# Reading an Antibody Interface on Gp37: A Study in Side Chains

## The starting design and how it sits

The target is Gp37 from *Nocardioides*, shown here as a short sequence that may be one domain of the protein. The binder is an antibody Fv, a heavy-chain and a light-chain variable domain. Residues are numbered sequentially along each chain shown, not by an antibody numbering scheme.

Target sequence: MTTANRTGLTHPDESPWMTLQQAAVYIATSVKTVRRLIAAGDLPAFVCGKRGLRVRRADLDELMRPV

Starting binder sequence: VH: QVQLVQSGAEVKKPGSSVKVSCKASGGTSKYYSIGWVRQAPGQGLEWVGSVVVNFGTTNYARKFQGRVTITADKSSNIAYMELTSLRFEDTAVYYCARGVVVRAIPSDYPIPAIVHVWGQGTTVTVSS VL: QSALTQPPSASGSPGQSVTISCTGTYNDTENFKFVSWYQQHAGKVPKLMIFEDSQRPSGVPDRFSGSKSGNTASLTVSGLQAEDEADYYCSSYSFSLRILVFGGGTKLTVL

Predicted structure:
Amino acid sequence: MTTANRTGLTHPDESPWMTLQQAAVYIATSVKTVRRLIAAGDLPAFVCGKRGLRVRRADLDELMRPV
Amino acid sequence: QVQLVQSGAEVKKPGSSVKVSCKASGGTSKYYSIGWVRQAPGQGLEWVGSVVVNFGTTNYARKFQGRVTITADKSSNIAYMELTSLRFEDTAVYYCARGVVVRAIPSDYPIPAIVHVWGQGTTVTVSS
Amino acid sequence: QSALTQPPSASGSPGQSVTISCTGTYNDTENFKFVSWYQQHAGKVPKLMIFEDSQRPSGVPDRFSGSKSGNTASLTVSGLQAEDEADYYCSSYSFSLRILVFGGGTKLTVL
């Protein structure tokens, strides 16, 4: 199901899930650092079917919250 | 680094219960699980179950359902495994292990996928 | 009653490479996920060597490598050393059982 945005351009439903690569880009770090955050328990990880690990954008936003 | 220290060895009679503790130290993680794996003498590793410490959600191998209870006290960083109605074949070393929390979507249940820090093991001997 | 199948033993001479296999059941390919490998020396606790099929934890030498193709995972130990003599266990997550399952273990002997 495609939803239009406010500029009139149609975009597929935005997924709340990011690959580890997408997460690394999103928080301006490396995939290795994202894996370290998951391993430390600071970032929850998810899986869907046979696909690799995913993280939620909201959890990344929480990590980036100013102290 | 995270260390897991378990309670001492136990000798129990058939039909009784045992409760093994596992204290985590050195960790600051917000999301982790404690899993329990046993190893009978001369045999391989066998999953017992786990608890996600933040949420108290548990996962038990079917063979132990009804006899095992795994709990965690987040304030003390101690997890427990209690096994009841002990049998001779329950004689084993019981390890606790800290795992990464992975959750399945869309059904949203915990997956004990990666186990990386192990306690020293607790020998439980069931004998008459 | 499917489990992960490993050969009971493997051997190699110092400096050689040895590959240990881990096979899930063919009827249950969805249950062969997140393969890990553990090393256990006699009388010691297991140590994680490989996770997520092929990832090496910090501190594990790069002569240990993991791979997975279809329903079979492999641990390869290259440049064998005497201290590699140990039992090796694979594990995977079973979606149908919702638990980790382990292989029966492989005793690696360094000749």

Every structure here is modelled, and every verdict on binding comes from a computed prediction about the interface; nothing is measured.

In the starting model, the long heavy-chain CDR-H3 loop lies along a target strand. Heavy-chain Arg103 and Ile105 form backbone hydrogen bonds there, with target Ala45 and Val47 between them, and Ile105 also fills a greasy patch of target Trp17, Phe46 and Cys48. In CDR-H1, heavy-chain Tyr31 bonds through its backbone to target Gly41 and rests on Pro44. The light-chain covers the other side: Phe34 and Phe95 meet target Val47, Glu30 pairs with Lys50, and Glu52 pairs with Arg35.

Each mutant below is compared with the parent sequence, meaning the best design at that point.

## Heavy-chain p.Val102Ile with p.Arg103Gln

Following p.Val102Ile and p.Arg103Gln, both in CDR-H3, this binder is predicted to bind Gp37 far more tightly than the starting design. The pair is carried forward as the new parent sequence. Val102 touches target Ala45; Ile102 reaches Leu53 as well. Arg103 lies close to target Arg56, a clash of like charges, while Gln103 keeps the backbone bonds to Ala45 and Val47 and the contact with Phe46. Relief of that repulsion may contribute, but the edits arrive together and neither can be credited alone.

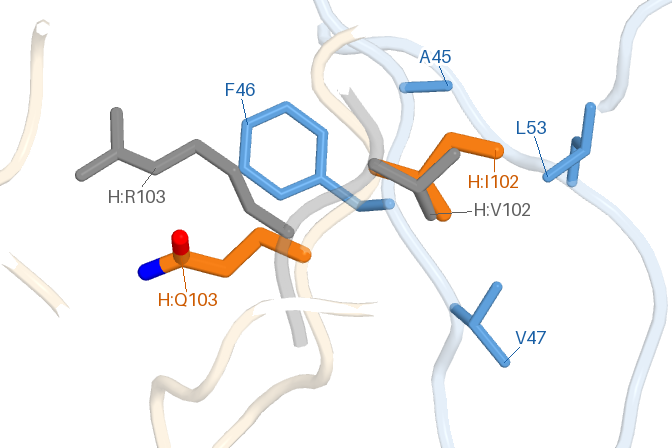
Close-up of heavy-chain p.Val102Ile and p.Arg103Gln near target Ala45, Phe46, Val47 and Leu53, with old side chains in gray, new ones in orange and target residues in blue. Each close-up shows one of several predicted models, with close polar atoms joined by dashes; the text follows the consensus of the predictions, so the two can differ.

## Heavy-chain p.Tyr31Asn

For the binder in complex with Gp37, the p.Tyr31Asn variant in CDR-H1 is predicted to be a strongly affinity-reducing change. The parent sequence stays as it is. Tyr31 bonds through its backbone to target Gly41 and lays its side chain against Asp42, Leu43 and Pro44. With Asn31, the model no longer places the residue reliably, so its new contacts cannot be read. A likely reason for the drop is that asparagine is small and polar, and lacks the aromatic ring that covers this loop.

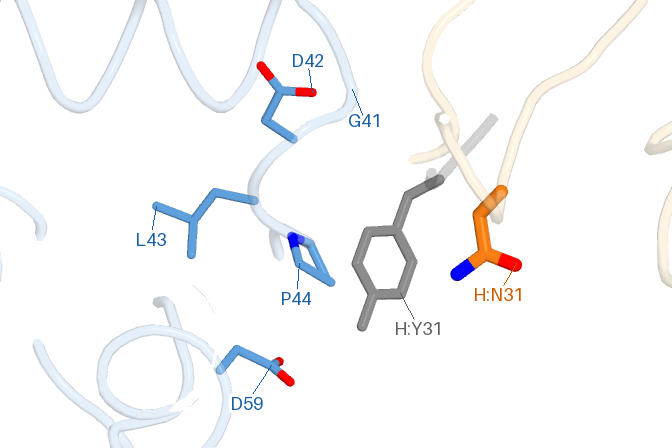
Close-up of heavy-chain p.Tyr31Asn beside target Gly41, Asp42, Leu43, Pro44 and Asp59.

## Heavy-chain p.Ile102Leu

After p.Ile102Leu in CDR-H3, the binder is expected to hold on to Gp37 more loosely than the parent sequence does, so Ile102 is kept. Ile102 touches target Ala45 and Leu53. Leu102 touches both and adds Phe46 and Val47, so a tally of neighbors points the wrong way. The two side chains are equally greasy and equal in size, differing only in where they branch. The shape of the side chain may therefore matter here, though the contacts do not show how.

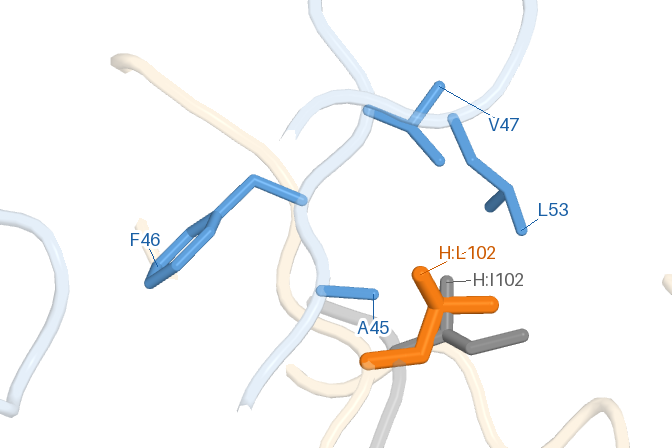
Close-up of heavy-chain p.Ile102Leu with target Ala45, Phe46, Val47 and Leu53.

## Heavy-chain p.Gln103Tyr

Versus the parent sequence, p.Gln103Tyr in CDR-H3 is predicted to bind worse, and Gln103 remains. The direct contacts hardly change: both residues form backbone bonds with target Ala45 and Val47, and both lie against Phe46. The differences appear nearby, where heavy-chain Tyr31 loses target Leu43 and heavy-chain Val101 loses Pro44. Tyrosine is much bulkier than glutamine, and that bulk may disturb the neighboring fit.

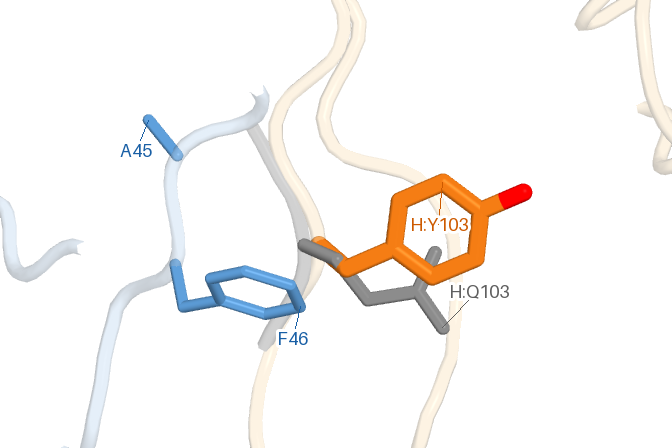
Close-up of heavy-chain p.Gln103Tyr with target Ala45 and Phe46.

## Heavy-chain p.Lys30Met

As for p.Lys30Met in CDR-H1, the binder is predicted to end up binding worse, and the parent sequence keeps its lysine. Lys30 meets the target through a backbone bond to Gly41, and Met30 preserves it. The one contact lost lies elsewhere, between heavy-chain Ile102 and target Ala45. Since the backbone bond survives, the loss of lysine's positive charge is a possible cause, although no side-chain contact at this position confirms it.

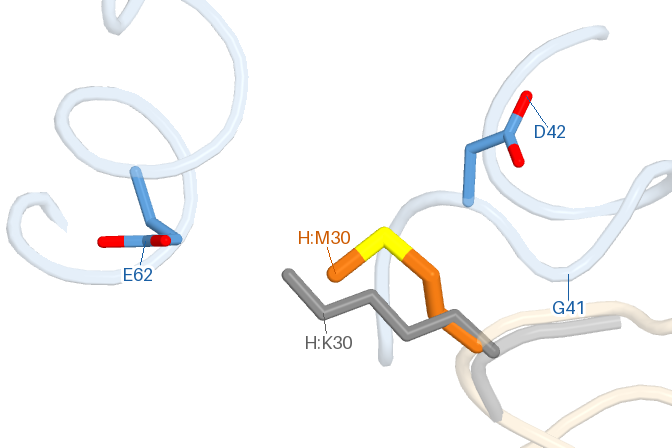
Close-up of heavy-chain p.Lys30Met near target Gly41, Asp42 and Glu62.

## Heavy-chain p.Lys30Phe

Following p.Lys30Phe at the same CDR-H1 position, this binder is predicted to bind Gp37 much less tightly than the parent sequence, which is again retained. Lys30 has its backbone bond to target Gly41; Phe30 cannot be placed with confidence, so the fate of that bond is unknown. Phenylalanine, like methionine, removes the positive charge, and it also brings a rigid, greasy ring. That added bulk may explain why the predicted penalty is larger than methionine's.

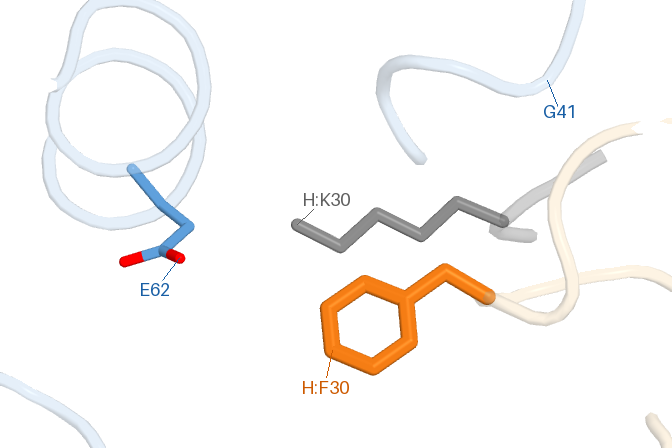
Close-up of heavy-chain p.Lys30Phe laid onto the earlier design's pose, with target Gly41 and Glu62.

## Light-chain p.Phe95Ile

For the binder in complex with Gp37, the light-chain p.Phe95Ile variant in CDR-L3 is predicted to be a strongly affinity-reducing change, and Phe95 stays. Its ring rests on target Val47 and on Lys50. Ile95 keeps no lasting contact with the target. Isoleucine is just as water-shy but smaller and not aromatic, so it probably leaves part of this surface uncovered.

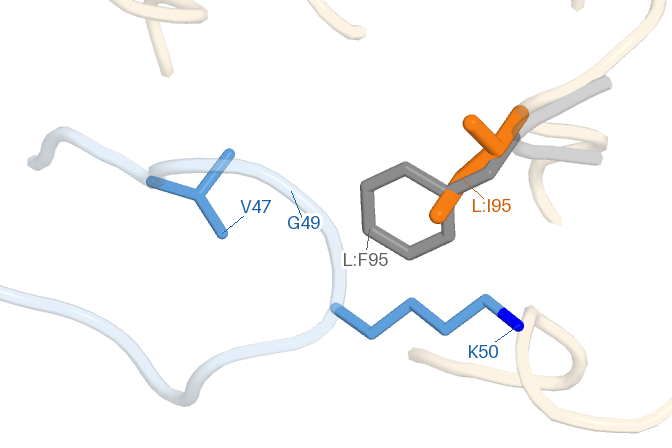
Close-up of light-chain p.Phe95Ile with target Val47, Gly49 and Lys50.

## Heavy-chain p.Val101Pro with light-chain p.Asn31Asp

After heavy-chain p.Val101Pro in CDR-H3 and light-chain p.Asn31Asp in CDR-L1, the binder is predicted to hold on to Gp37 far more loosely than the parent sequence does. Neither edit is kept. Heavy-chain Val101 touches target Pro44 and shares a backbone bond with Ala45, whereas light-chain Asn31 has no lasting target contact. Neither replacement is modelled reliably. Proline stiffens a backbone, which may be costly in a loop that bonds through its own, but the two edits are not separated.

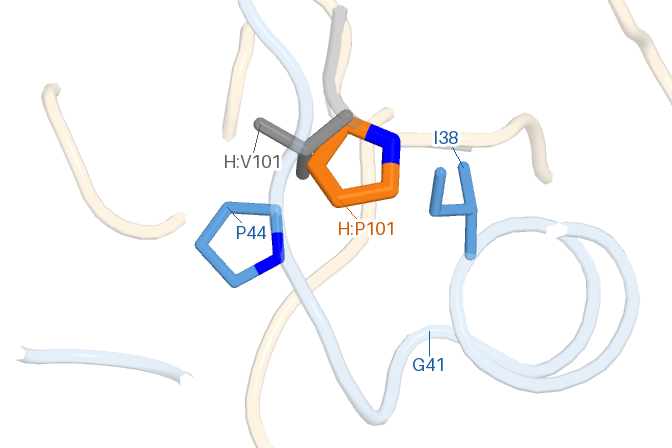
Close-up of heavy-chain p.Val101Pro near target Ile38, Gly41 and Pro44.

## Heavy-chain p.Ala104Val

Versus the parent sequence, p.Ala104Val in CDR-H3 is predicted to bind worse, and Ala104 is kept. Ala104 only grazes target Val47, while Val104 makes a proper contact with it. Heavy-chain Ile102 also gains Phe46 and Val47, and the Arg98 side chain gains a hydrogen bond to the backbone of Ala40. Against this, heavy-chain Lys30 loses its backbone bond to Gly41, Tyr31 loses Leu43 and Val101 loses Pro44. The larger side chain may improve the middle of the interface at the expense of its edge.

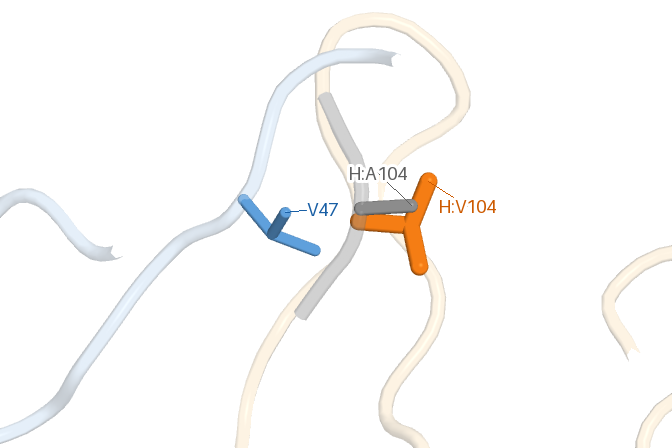
Close-up of heavy-chain p.Ala104Val with target Val47.

## Heavy-chain p.Tyr31Pro with p.Ala104Asp

As for p.Tyr31Pro in CDR-H1 and p.Ala104Asp in CDR-H3, the binder is predicted to end up binding far worse, and both edits are dropped. Tyr31 supplies the backbone bond to target Gly41 and covers Asp42, Leu43 and Pro44; Ala104 merely grazes Val47. Neither new residue has a trustworthy position in the model. Proline, like asparagine before it, lacks tyrosine's aromatic ring, a plausible part of the loss. How much the charged aspartate adds cannot be told.

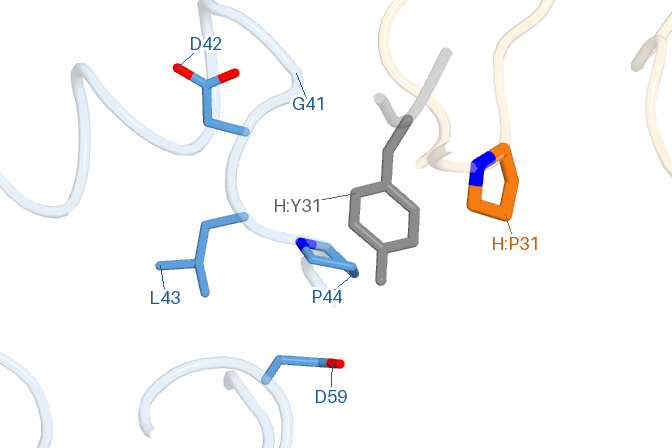
Close-up of heavy-chain p.Tyr31Pro near target Gly41, Asp42, Leu43, Pro44 and Asp59.

## Heavy-chain p.Ser29Gly with light-chain p.Lys33Gln

Following heavy-chain p.Ser29Gly in CDR-H1 and light-chain p.Lys33Gln in CDR-L1, this binder is predicted to bind Gp37 more tightly. Both edits enter the parent sequence. The Ser29 side chain bonds to the backbone of target Ala40 and the residue rests on Gly41; Gly29 only skims Ala40, Gly41 and Asp42. Light-chain residue 33 has no steady target contact before or after. Elsewhere, the heavy-chain Arg98 side chain gains a bond to the backbone of Ala40, while Val101 loses Pro44. That new bond may make up for the serine's, but the contacts do not reveal which edit helps.

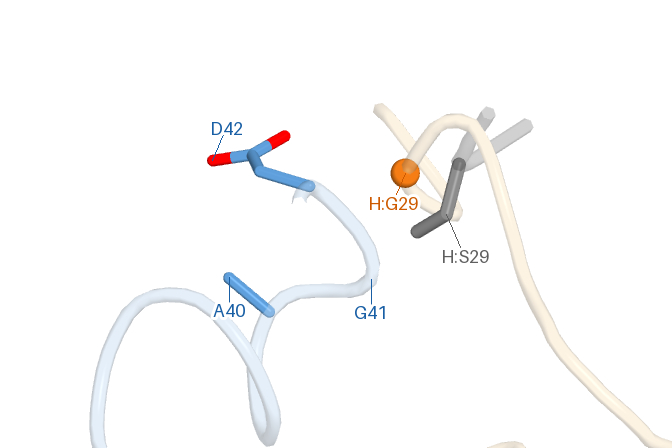
Close-up of heavy-chain p.Ser29Gly near target Ala40, Gly41 and Asp42.

## Heavy-chain p.Ile114Trp

For the binder in complex with Gp37, the p.Ile114Trp variant in CDR-H3 is predicted to be an affinity-enhancing change, and Trp114 joins the parent sequence. Neither side chain steadily touches the target. Heavy-chain Ile102 gains Phe46 and Val47, and light-chain Gln33 gains Lys50. In exchange, heavy-chain Val101 loses its backbone bond to Ala45, Ile111 loses Val47, and light-chain Glu30 loses its salt bridge with Lys50. This mixed exchange does not explain the gain; the large tryptophan may act indirectly, by supporting the loop from within the binder.

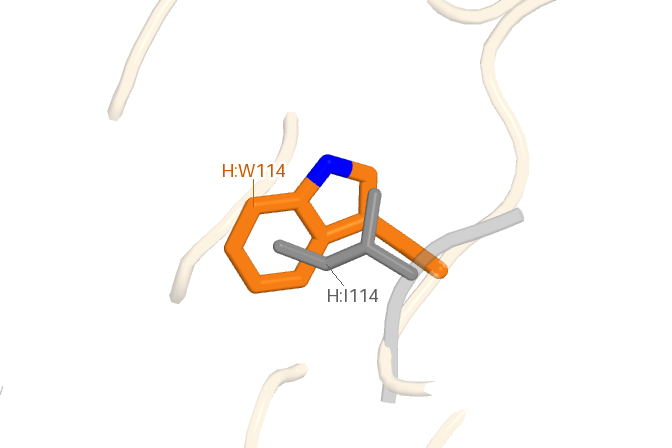
Close-up of heavy-chain p.Ile114Trp, with no target residue close enough to be drawn.

## Heavy-chain p.Val115Ile

After p.Val115Ile in CDR-H3, the binder is predicted to hold on to Gp37 far more loosely than the parent sequence does, so Val115 stays. This residue, too, has no steady target contact in either form. The His116 side chain gains a bond to the backbone of target Ala39 as Arg98 loses one there, and light-chain Gln33 loses Lys50. So small an exchange does not account for so large a predicted drop, and the cause remains open.

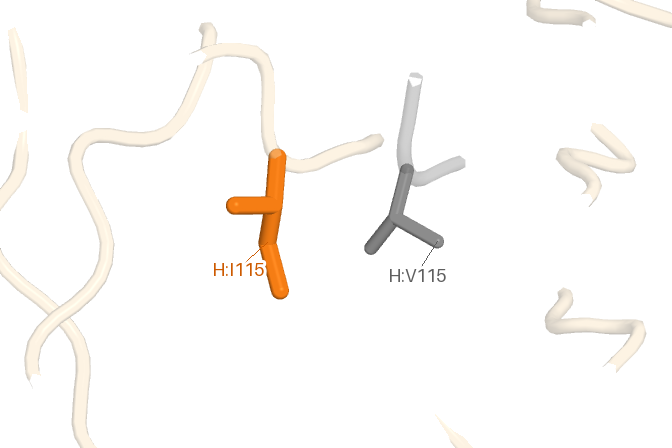
Close-up of heavy-chain p.Val115Ile, with no target residue close enough to be drawn.

## Heavy-chain p.Tyr31Gln

Versus the parent sequence, p.Tyr31Gln in CDR-H1 is predicted to bind far worse, and Tyr31 is retained. The tyrosine has its backbone bond to target Gly41 and lies over Gly41 and Pro44. Gln31 just brushes Gly41, and the heavy-chain Arg98 side chain loses its bond to the backbone of Ala39. Glutamine is longer than asparagine, but it still offers no aromatic ring to cover the loop, which probably matters here as well.

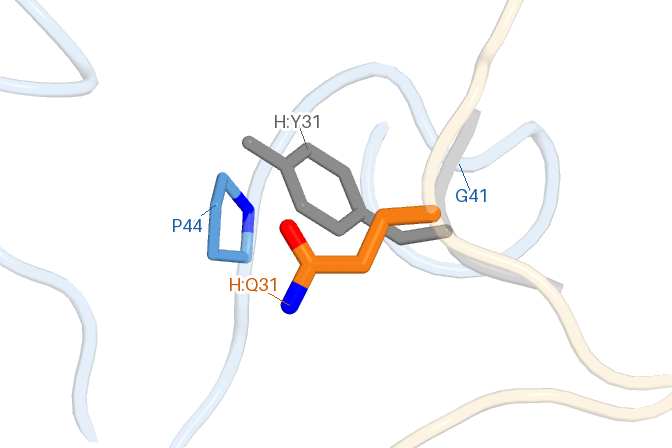
Close-up of heavy-chain p.Tyr31Gln with target Gly41 and Pro44.

## Heavy-chain p.Ala104Val, in the new parent sequence

As for p.Ala104Val, now made alongside Gly29, Trp114 and light-chain Gln33, the binder is predicted to end up binding better, and Val104 is carried forward. Ala104 again only grazes target Val47, and Val104 again rests firmly on it. In the earlier background the same edit came with losses around Gly41 and Pro44; here none are noted. The extra greasy contact may now come without that cost.

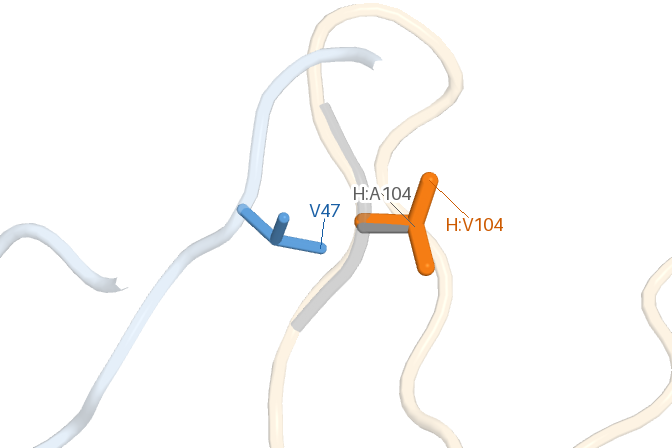
Close-up of heavy-chain p.Ala104Val with target Val47, in the later parent sequence.

## Light-chain p.Phe34Leu

Following light-chain p.Phe34Leu in CDR-L1, this binder is predicted to bind Gp37 about as tightly as the parent sequence, which is left unchanged. Phe34 touches target Val47 and Leu53; Leu34 keeps only Leu53. Heavy-chain Val104 loses Val47 too, but heavy-chain Val100 gains Ile38 and the backbone of light-chain Thr29 gains a bond to Lys50. Leucine is still greasy enough for Leu53, and the gains may offset the rest.

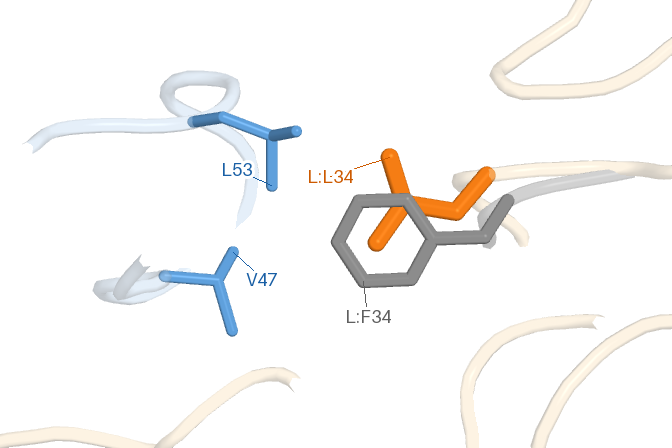
Close-up of light-chain p.Phe34Leu with target Val47 and Leu53.

## Heavy-chain p.His116Val

For the binder in complex with Gp37, the p.His116Val variant in CDR-H3 is predicted to be an affinity-neutral change, and His116 remains. The histidine rests on target Ala39, which Val116 scarcely meets. The heavy-chain Arg98 side chain also loses its bond to the backbone of Ala39. The contacts alone would suggest some harm; perhaps this small alanine offers too little surface for its loss to count for much.

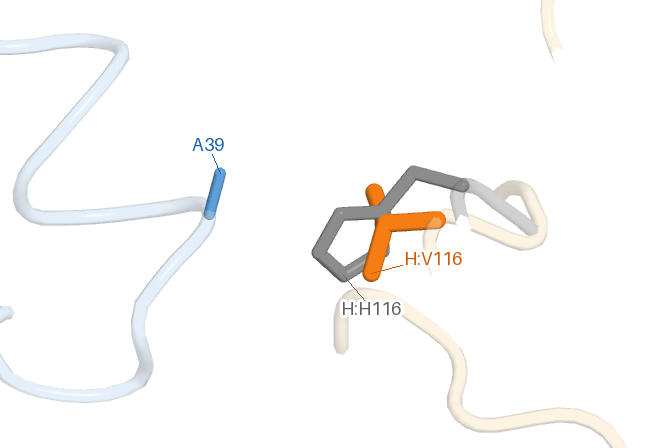
Close-up of heavy-chain p.His116Val with target Ala39.

## The best design

The best design is the parent sequence carrying heavy-chain Gly29, Ile102, Gln103, Val104 and Trp114, with light-chain Gln33. It is predicted to bind far better than the starting design.

Final binder sequence: VH: QVQLVQSGAEVKKPGSSVKVSCKASGGTGKYYSIGWVRQAPGQGLEWVGSVVVNFGTTNYARKFQGRVTITADKSSNIAYMELTSLRFEDTAVYYCARGVVIQVIPSDYPIPAWVHVWGQGTTVTVSS VL: QSALTQPPSASGSPGQSVTISCTGTYNDTENFQFVSWYQQHAGKVPKLMIFEDSQRPSGVPDRFSGSKSGNTASLTVSGLQAEDEADYYCSSYSFSLRILVFGGGTKLTVL

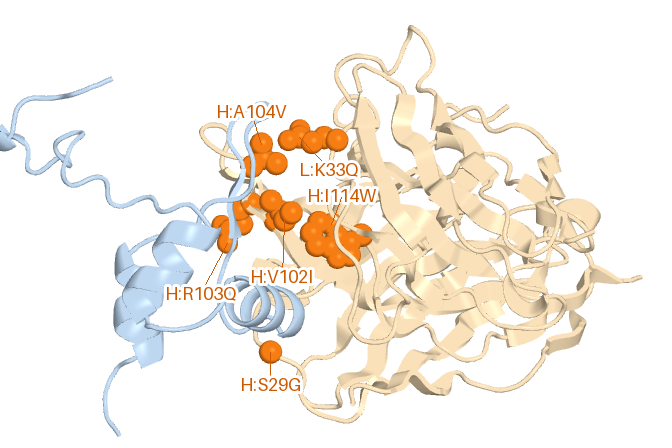
The whole final complex, with the target in pale blue, the binder in pale orange and the side chains that differ from the start as orange spheres.

## What this target wants from a binder

The predictions favor a heavy-chain that keeps an aromatic residue at 31, over the target's Gly41–Pro44 loop. Asparagine and glutamine are both predicted to cost a great deal there, as is proline, though proline was tested only with a second edit. Next to it, Lys30 is best left alone: methionine is predicted to hurt and phenylalanine to hurt more.

Along the target strand from Ala45 to Val47, the predictions favor greasy side chains of the right shape and a neutral polar one between them. Isoleucine at 102 is preferred to leucine, and glutamine at 103 to tyrosine. The step from valine and arginine to this pair was taken in one move, so its benefit is shared. Avoiding positive charge near target Arg56 remains a sensible inference. Valine at 104 depends on its surroundings, predicted to hurt in one background and help in another, so a failed edit can merit a second look once its neighbors change.

On the light-chain, Phe95 appears to need its aromatic ring over Val47 and Lys50, while Phe34 tolerates leucine. Glu52 pairs with target Arg35 in the final model, a sensible match of charges that no mutant tests.

Residues away from the target also matter: tryptophan at heavy-chain 114 is predicted to help, and isoleucine at 115 to do serious harm. Proline at 101 looks risky, though it was tried only alongside another edit. Above all, counting contacts is not enough, since leucine at 102 gains neighbors and is still predicted to bind worse.